The target is a DUF4258 domain-containing protein from Gammaproteobacteria.

Target sequence: MDENNQPIVTFPLQDKVAKQIIRDLASNQTHKVRFGQHAKQRMTERNVTIRQVFDVLKSANSYFTERPHLTPGGSWKCNLLGIAAGERIEVVIDLKECETEPNAYIVTVMVK

Starting nanobody, numbered sequentially along the chain: EVQLVESGGGLVQAGGSLRLSCVASGIDVDEHLLAWYRQPPGNERDWVATIIDTTINYADSVKGRFTVSRDNAKNTLYLQMNSLEPEDTATYYCWDEQTDIWGQGTLVTVSS

Modelled complex:
């Protein structure tokens, strides 16, 4: 516990912690979830809505198909698969600044 | 063509209220992640509030004073600002995450 009584995020980033960060961002700090141009293009091509992506990010039933792994830039990349509006959607997520001010960059989406 | 047009800014005394409007064209306000940002004079843009579907999040500095709503028939996003303080003085911008389009902004000046 630090002087602000906040849990310290330990590394390497554990699956449970990454999922908690993702769900908190999508539920309570939606402005910290940003979409890349490639992701926006894929969403248009595959008729995936931003609502469906947020449903996948928020759902307790979504699971990692690619576990969080450290990138050369110091962020944590992962793939989260869930069901939203009857579609199986895999969301590729780059989690940044996880020890300080967590934020998420959506790299791409896939329909399975 | 996606376009966002803000209006409703003006000069108001501390403790007063204003309602800002963001009229959208080229997108449906109920299907996109939309946000209000503000830029105080000489400073960076600060996040104010975000809405996606039924989820609304506010910056701590405005919680309880500002309310986001929308009118789908008019394709318009609103920011109701109550109990205004001089530190709320800024140019207020509407933003659409999907398209990365900003409005031109509307100036709010709060005098003491």
């Amino acid at each position: 516990m630090d002087e602000n009584n906040q849990p310290i995020v330990t590394f390497p980033l554990q699956d449970k912690v990454a999922k908690q960060i993702i769900r908190d961002l999508a539920s309570n700090q939606t402005h910290k979830v940003r979409f890349g141009q490639h992701a926006k293009q894929r969403m248009t091509e595959r008729n995936v809505t931003i609502r469906q992506v947020f449903d996948v990010l928020k759902s307790a039933n979504s699971y990692f198909t690619e576990r969080p792994h450290l990138t050369p830039g110091g962020s944590w990349k992962c793939n989260l698969l869930g069901i939203a509006a009857g579609e199986r959607i895999e969301v590729v997520i780059d989690l940044k600044e996880c020890e300080t001010e967590p934020n998420a960059y959506i790299v791409t989406v896939m329909v399975k | 063509e996606v376009q966002l047009v803000e209006s409703g800014g003006g000069l108001v005394q501390a403790g007063g209220s204003l309602r800002l409007s963001c009229v959208a064209s080229g997108i449906d306000v109920d299907e996109h992640l939309l946000a209000w940002y503000r830029q105080p004079p000489g400073n960076e843009r600060d996040w104010v509030a975000t809405i996606i579907d039924t989820t609304i999040n506010y910056a701590d500095s405005v919680k309880g004073r500002f309310t986001v709503s929308r009118d789908n028939a008019k394709n318009t996003l609103y920011l109701q600002m109550n109990s205004l303080e001089p530190e709320d003085t800024a140019t207020y911008y509407c933003w659409d995450e999907q398209t990365d389009i900003w409005g031109q902004g509307t100036l709010v000046t709060v005098s003491s």

All structures and outcomes here are computed predictions, and none has been checked by experiment.

## Variant 1: L33G

Problem: Binder L33, in CDR1, rests against target I50 and F54. What happens when it becomes glycine?

Solution: Predicted affinity falls sharply, and no reliable complex emerges. Glycine has no side chain, so this hydrophobic patch probably loses its cover.

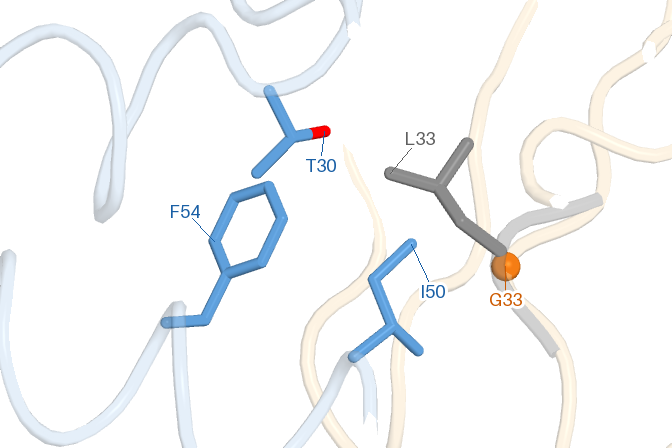
L33G overlaid on the starting pose near target T30, I50 and F54, with the old side chain gray, the new residue orange and target residues blue. In every panel, a dashed line is a polar contact in that particular model; only those that persist from model to model count as bonds in the text.

## Variant 2: Q98M

Problem: Binder Q98, in CDR3, hydrogen-bonds through its backbone to target K40. What does methionine do here?

Solution: The variant ranks far better and becomes the template, the base for further mutations. M98 keeps the backbone bond and adds packing against target K40, M43 and I50. Its flexible, nonpolar chain likely suits this surface better than an amide.

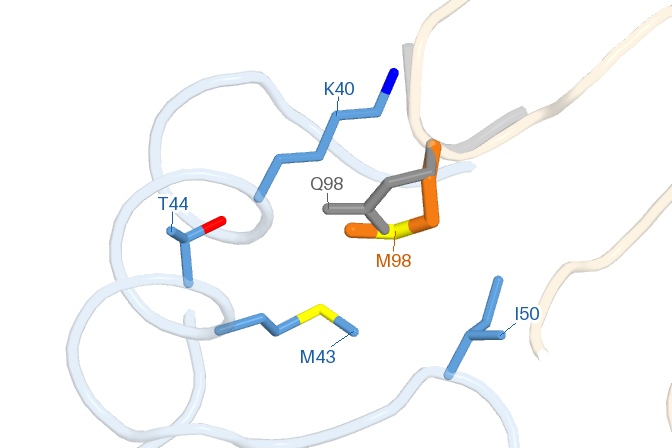
Q98M beside target K40, M43, T44 and I50.

## Variant 3: D30Y, E31M, I52S, D53F

Problem: Target R51 meets the backbone of binder D30 and forms salt bridges with binder E31 and D53, while binder I52 touches target I50 and F54. How does replacing all four fare?

Solution: It ranks far worse, with no dependable pose. Lost charge pairing or lost packing could be responsible, but the mutations cannot be separated.

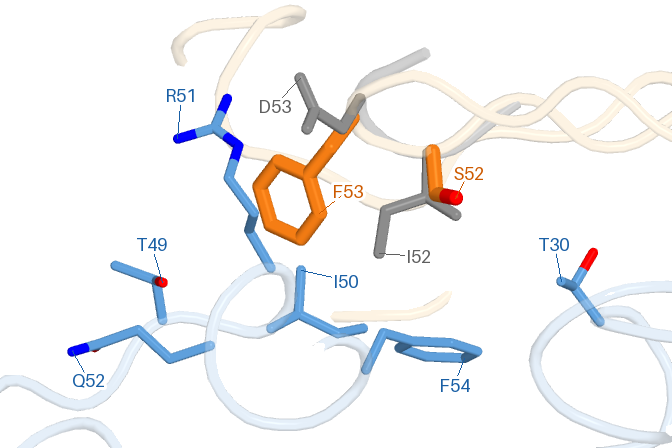
D53F and I52S overlaid on the template's pose near target I50, R51 and F54.

## Variant 4: I52L, N57W, E97D, D100E

Problem: Binder I52 lies on target I50 and F54, and binder N57 hydrogen-bonds to target S27 and T30. In CDR3, E97 engages target R34, F35, K40 and I50, while D100 grazes K40. What do three conservative swaps and a tryptophan do?

Solution: This is a much poorer predicted binder, and its placement is uncertain. Tryptophan may crowd the target loop, though even conservative swaps alter shape and reach.

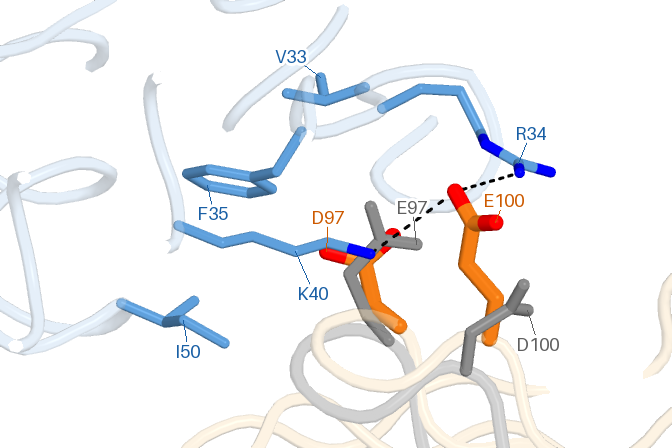
E97D and D100E near target R34, F35 and K40.

## Variant 5: L33V, M98F

Problem: Binder L33 covers target I50 and F54, and binder M98 meets K40, M43 and I50. Can other hydrophobic residues stand in?

Solution: The pair is far inferior by the score. V33 reaches only F54, while F98 keeps methionine's partners. Binder N57 loses its hydrogen bond to the target T30 backbone, and binder E97 loses those to F35 and K40. The shorter valine or the rigid ring may shift the fit.

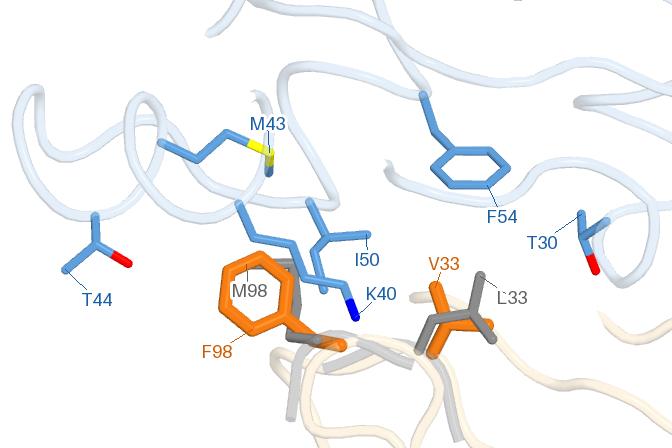
M98F and L33V among target K40, M43, I50 and F54.

## Variant 6: D53S

Problem: Binder D53, in CDR2, leans on target R51 and forms a salt bridge with it. How much does that charge matter?

Solution: Predicted affinity is about the same, and the template stays. S53 still touches R51, and binder I52 now does too. The salt bridge seems dispensable, perhaps because water competes for the charges.

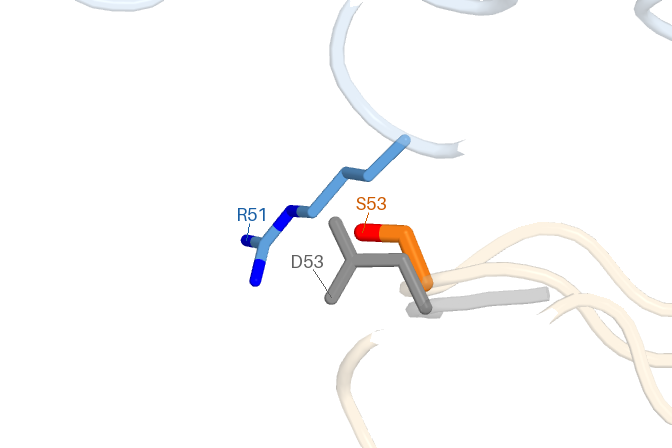
D53S beside target R51.

## Variant 7: D30E, L33A, E97Q, M98N

Problem: Binder D30 bonds to target R51, L33 covers I50 and F54, E97 pairs with R34, and M98 reaches M43 and I50. What follows from changing them together?

Solution: The variant ranks far worse and has no convincing pose. Alanine and asparagine both remove nonpolar surface, a plausible cause that leaves D30E and E97Q unjudged.

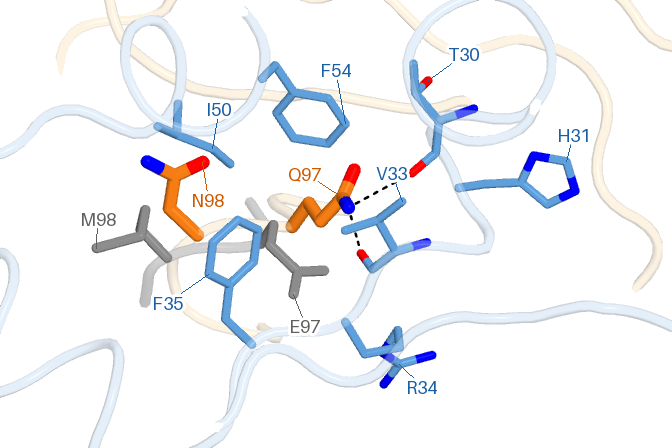
E97Q and M98N with target R34, F35 and I50.

## Variant 8: M98R

Problem: Binder M98 lies against target K40, M43 and I50. Does arginine, also long and flexible, serve as well?

Solution: The mutation is expected to reduce affinity greatly, and the complex is unresolved. It probably puts a positive charge against nonpolar residues and beside the like-charged K40.

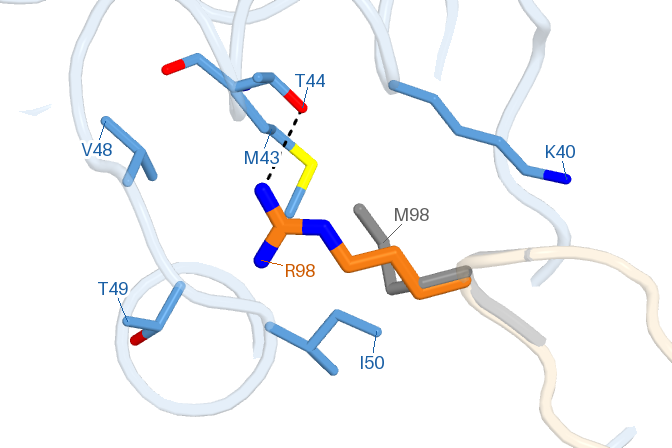
M98R near target K40, M43 and I50.

## Variant 9: D30R, L33V, N57K, M98Y

Problem: Binder D30 bonds to target R51 and N57 to S27 and T30, while binder L33 and M98 share target I50. How does this set compare?

Solution: It ranks far worse, without a trustworthy pose. Added positive charge may suit this basic face poorly, but the hydrophobic contacts are altered too.

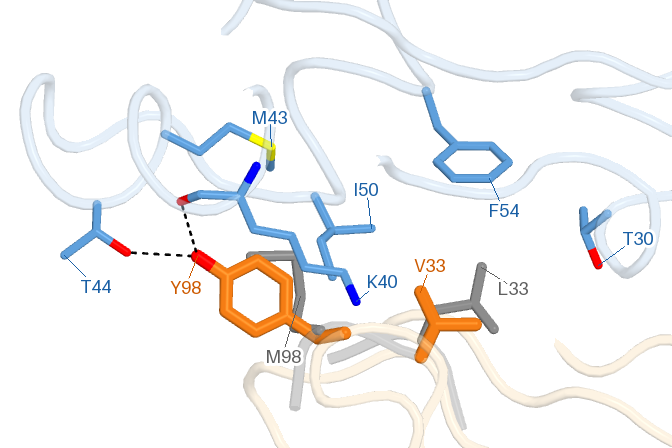
M98Y and L33V near target K40, M43, I50 and F54.

## Variant 10: I52T

Problem: Binder I52, in CDR2, sits on target I50 and F54. What about threonine, which is similarly branched?

Solution: Predicted affinity falls steeply, and no clear docking remains. Threonine is smaller and brings a hydroxyl, so this patch appears to need nonpolar bulk.

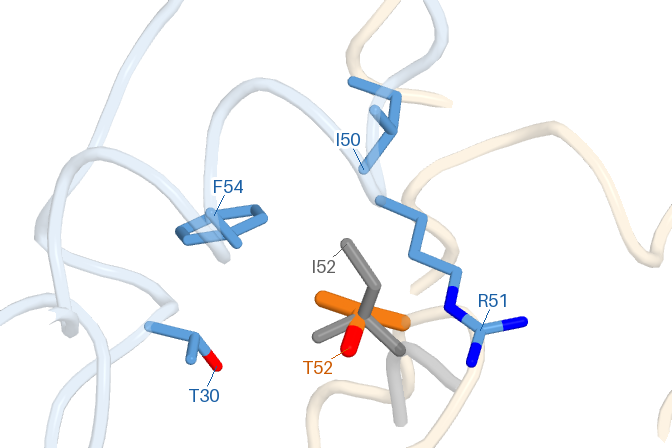
I52T beside target I50, R51 and F54.

## Variant 11: E97M

Problem: Binder E97 forms a salt bridge with target R34, hydrogen-bonds to the F35 backbone and to K40, and touches I50. What does methionine offer instead?

Solution: The variant is a poorer predicted binder. M97 packs along target V33, R34 and F35 and keeps the backbone bond to K40, but the salt bridge and F35 bond disappear. The strand likely prefers a polar partner.

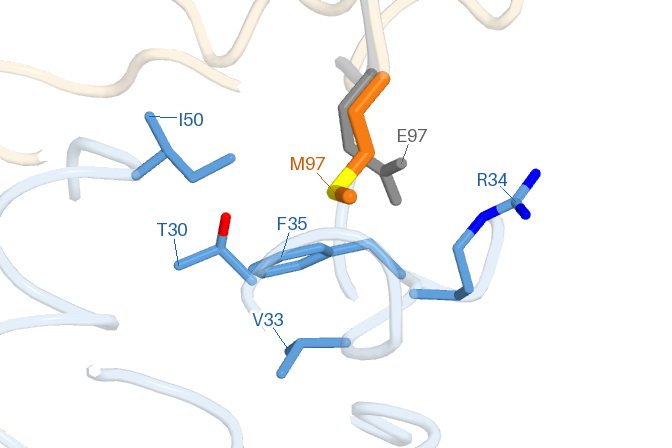
E97M along target V33, R34 and F35.

## Variant 12: E97W, M98N

Problem: Binder E97 lines target R34 and F35, and M98 contacts K40, M43 and I50. What if the first grows and the second turns polar?

Solution: The result is far inferior by the score, with no settled pose. Crowding at the strand, lost packing at M43, or both could explain it.

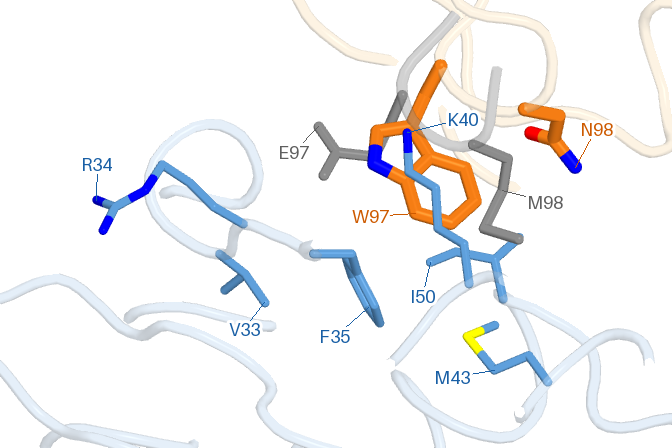
E97W and M98N near target R34, F35, K40 and M43.

## Variant 13: N57S

Problem: Binder N57, in CDR2, touches target N28 and hydrogen-bonds to the S27 backbone and to T30's backbone and side chain. Is serine equivalent?

Solution: It ranks worse. S57 bonds to T30 and the N28 backbone, but loses the original backbone bonds and the packing. A short hydroxyl probably cannot span the loop as an amide does.

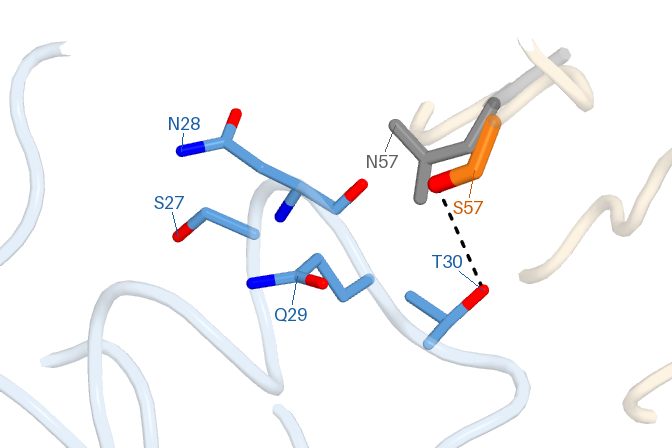
N57S at target S27, N28, Q29 and T30.

## Variant 14: T50G, E97Q

Problem: Binder T50, in CDR2, only brushes target T30 and H31, and binder E97 pairs with R34 and bonds to F35. What comes of removing the first side chain and neutralizing the second?

Solution: Predicted affinity rises, and both mutations enter the template. Q97 loses the salt bridge but hydrogen-bonds to the backbones of target V33 and F35, plausibly because an amide both donates and accepts. G50 hardly meets T30, while binder N57 gains packing on T30 and binder I52 on R51. Binder D53 also comes near the like-charged target D55. Neither mutation can take sole credit.

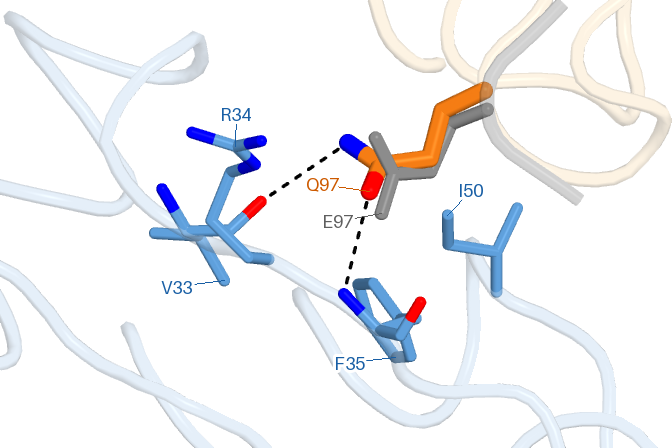
E97Q along target V33, R34 and F35.

## Variant 15: D53Q

Problem: Binder D53 now sits between an attraction to target R51 and a repulsion from target D55. What does neutral glutamine do?

Solution: The ranking is essentially unchanged, so the template is kept. Q53 rests on R51, while binder D30 loses its bond to R51 and binder I52 its contact with I50. Relief from repulsion may offset these losses and the missing salt bridge.

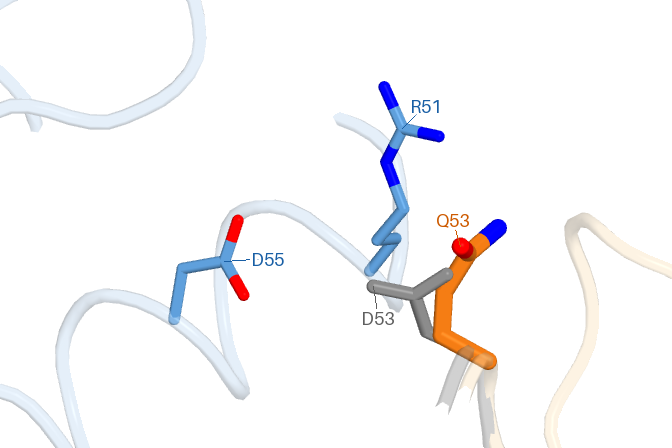
D53Q near target R51 and D55.

## Variant 16: L33Y, I52R

Problem: Binder L33 and I52 cover target I50 and F54, and I52 also touches R51. How do larger side chains fare?

Solution: They are expected to reduce affinity severely, and no credible pose is found. Tyrosine may be too bulky, and arginine brings charge to a nonpolar patch beside R51.

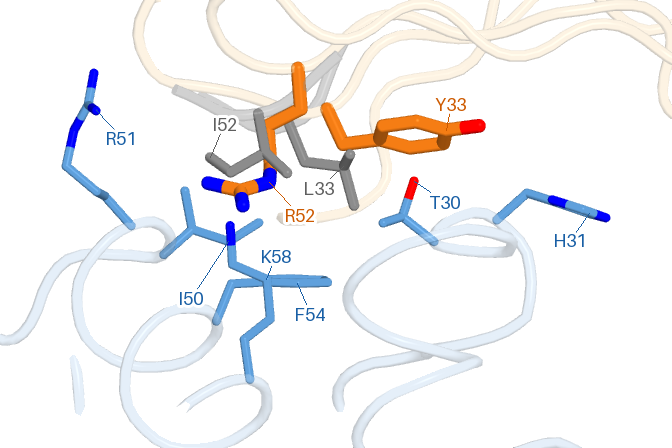
I52R and L33Y near target I50, R51, F54 and K58.

## Variant 17: Q97W

Problem: Binder Q97 hydrogen-bonds to the backbones of target V33 and F35 and packs against R34. What does tryptophan alone do?

Solution: The variant ranks far worse and cannot be placed reliably. The ring probably crowds the strand and cannot reproduce the amide's bonds.

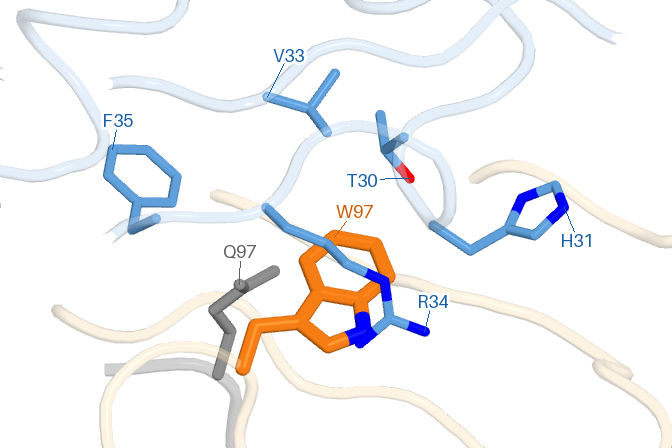
Q97W near target V33, R34 and F35.

## Variant 18: D30E, E31Q, D53Y, W95F

Problem: Binder D30, E31 and D53 all engage target R51, the latter two through salt bridges, while binder W95 has no lasting contact in this template. What is the net effect of these mutations?

Solution: This is a better predicted binder, and all four are kept. Y53 packs against R51 and hydrogen-bonds to it, Q31 skims target I50, and E30 and F95 make no persistent contact. In CDR3, D100 gains a salt bridge with target K40, and M98 trades packing on K40 for F35, while Q97 loses its bonds to F35 and K40. Tyrosine may suit the arginine while avoiding repulsion from target D55, but its contribution is not isolated.

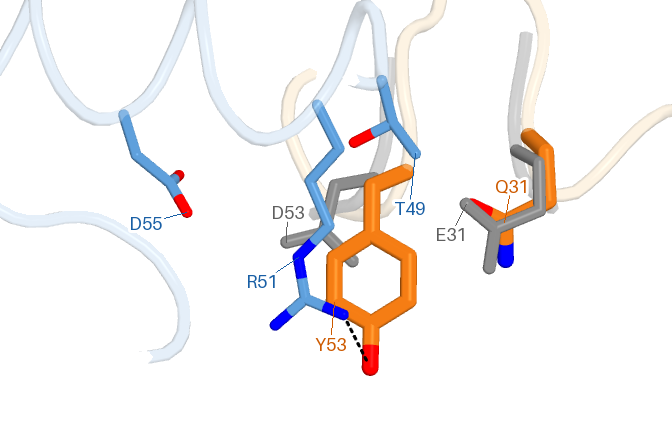
D53Y and E31Q near target T49, R51 and D55.

## The resulting design

Variant 18 is the best overall, ranking far above the start with a confidently predicted interface. It carries D30E, E31Q, T50G, D53Y, W95F, E97Q and Q98M.

Final sequence: EVQLVESGGGLVQAGGSLRLSCVASGIDVEQHLLAWYRQPPGNERDWVAGIIYTTINYADSVKGRFTVSRDNAKNTLYLQMNSLEPEDTATYYCFDQMTDIWGQGTLVTVSS

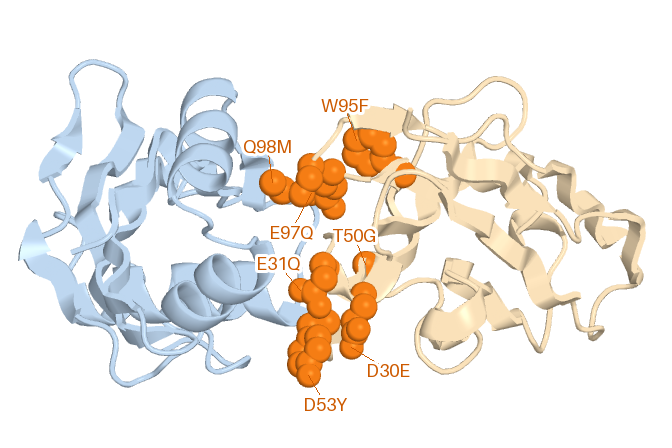
The final complex, with the target pale blue, the binder pale orange and side chains differing from the start as orange spheres.

## What this target wants

The predictions favor medium-sized nonpolar side chains over target M43, I50 and F54: leucine at binder position 33, isoleucine at 52 and methionine at 98. Glycine at 33, threonine at 52 and arginine at 98 are each very costly.

Around that core, they favor amides that reach the target's backbone, with binder N57 at the loop around T30 and binder Q97 at the strand around V33. Serine at 57, and methionine or especially tryptophan at 97, are best avoided.

Salt bridges appear less important. Binder position 53, facing target R51, tolerates serine or glutamine and holds tyrosine in the best design, so the predictions leave room for change there as long as the hydrophobic core is preserved.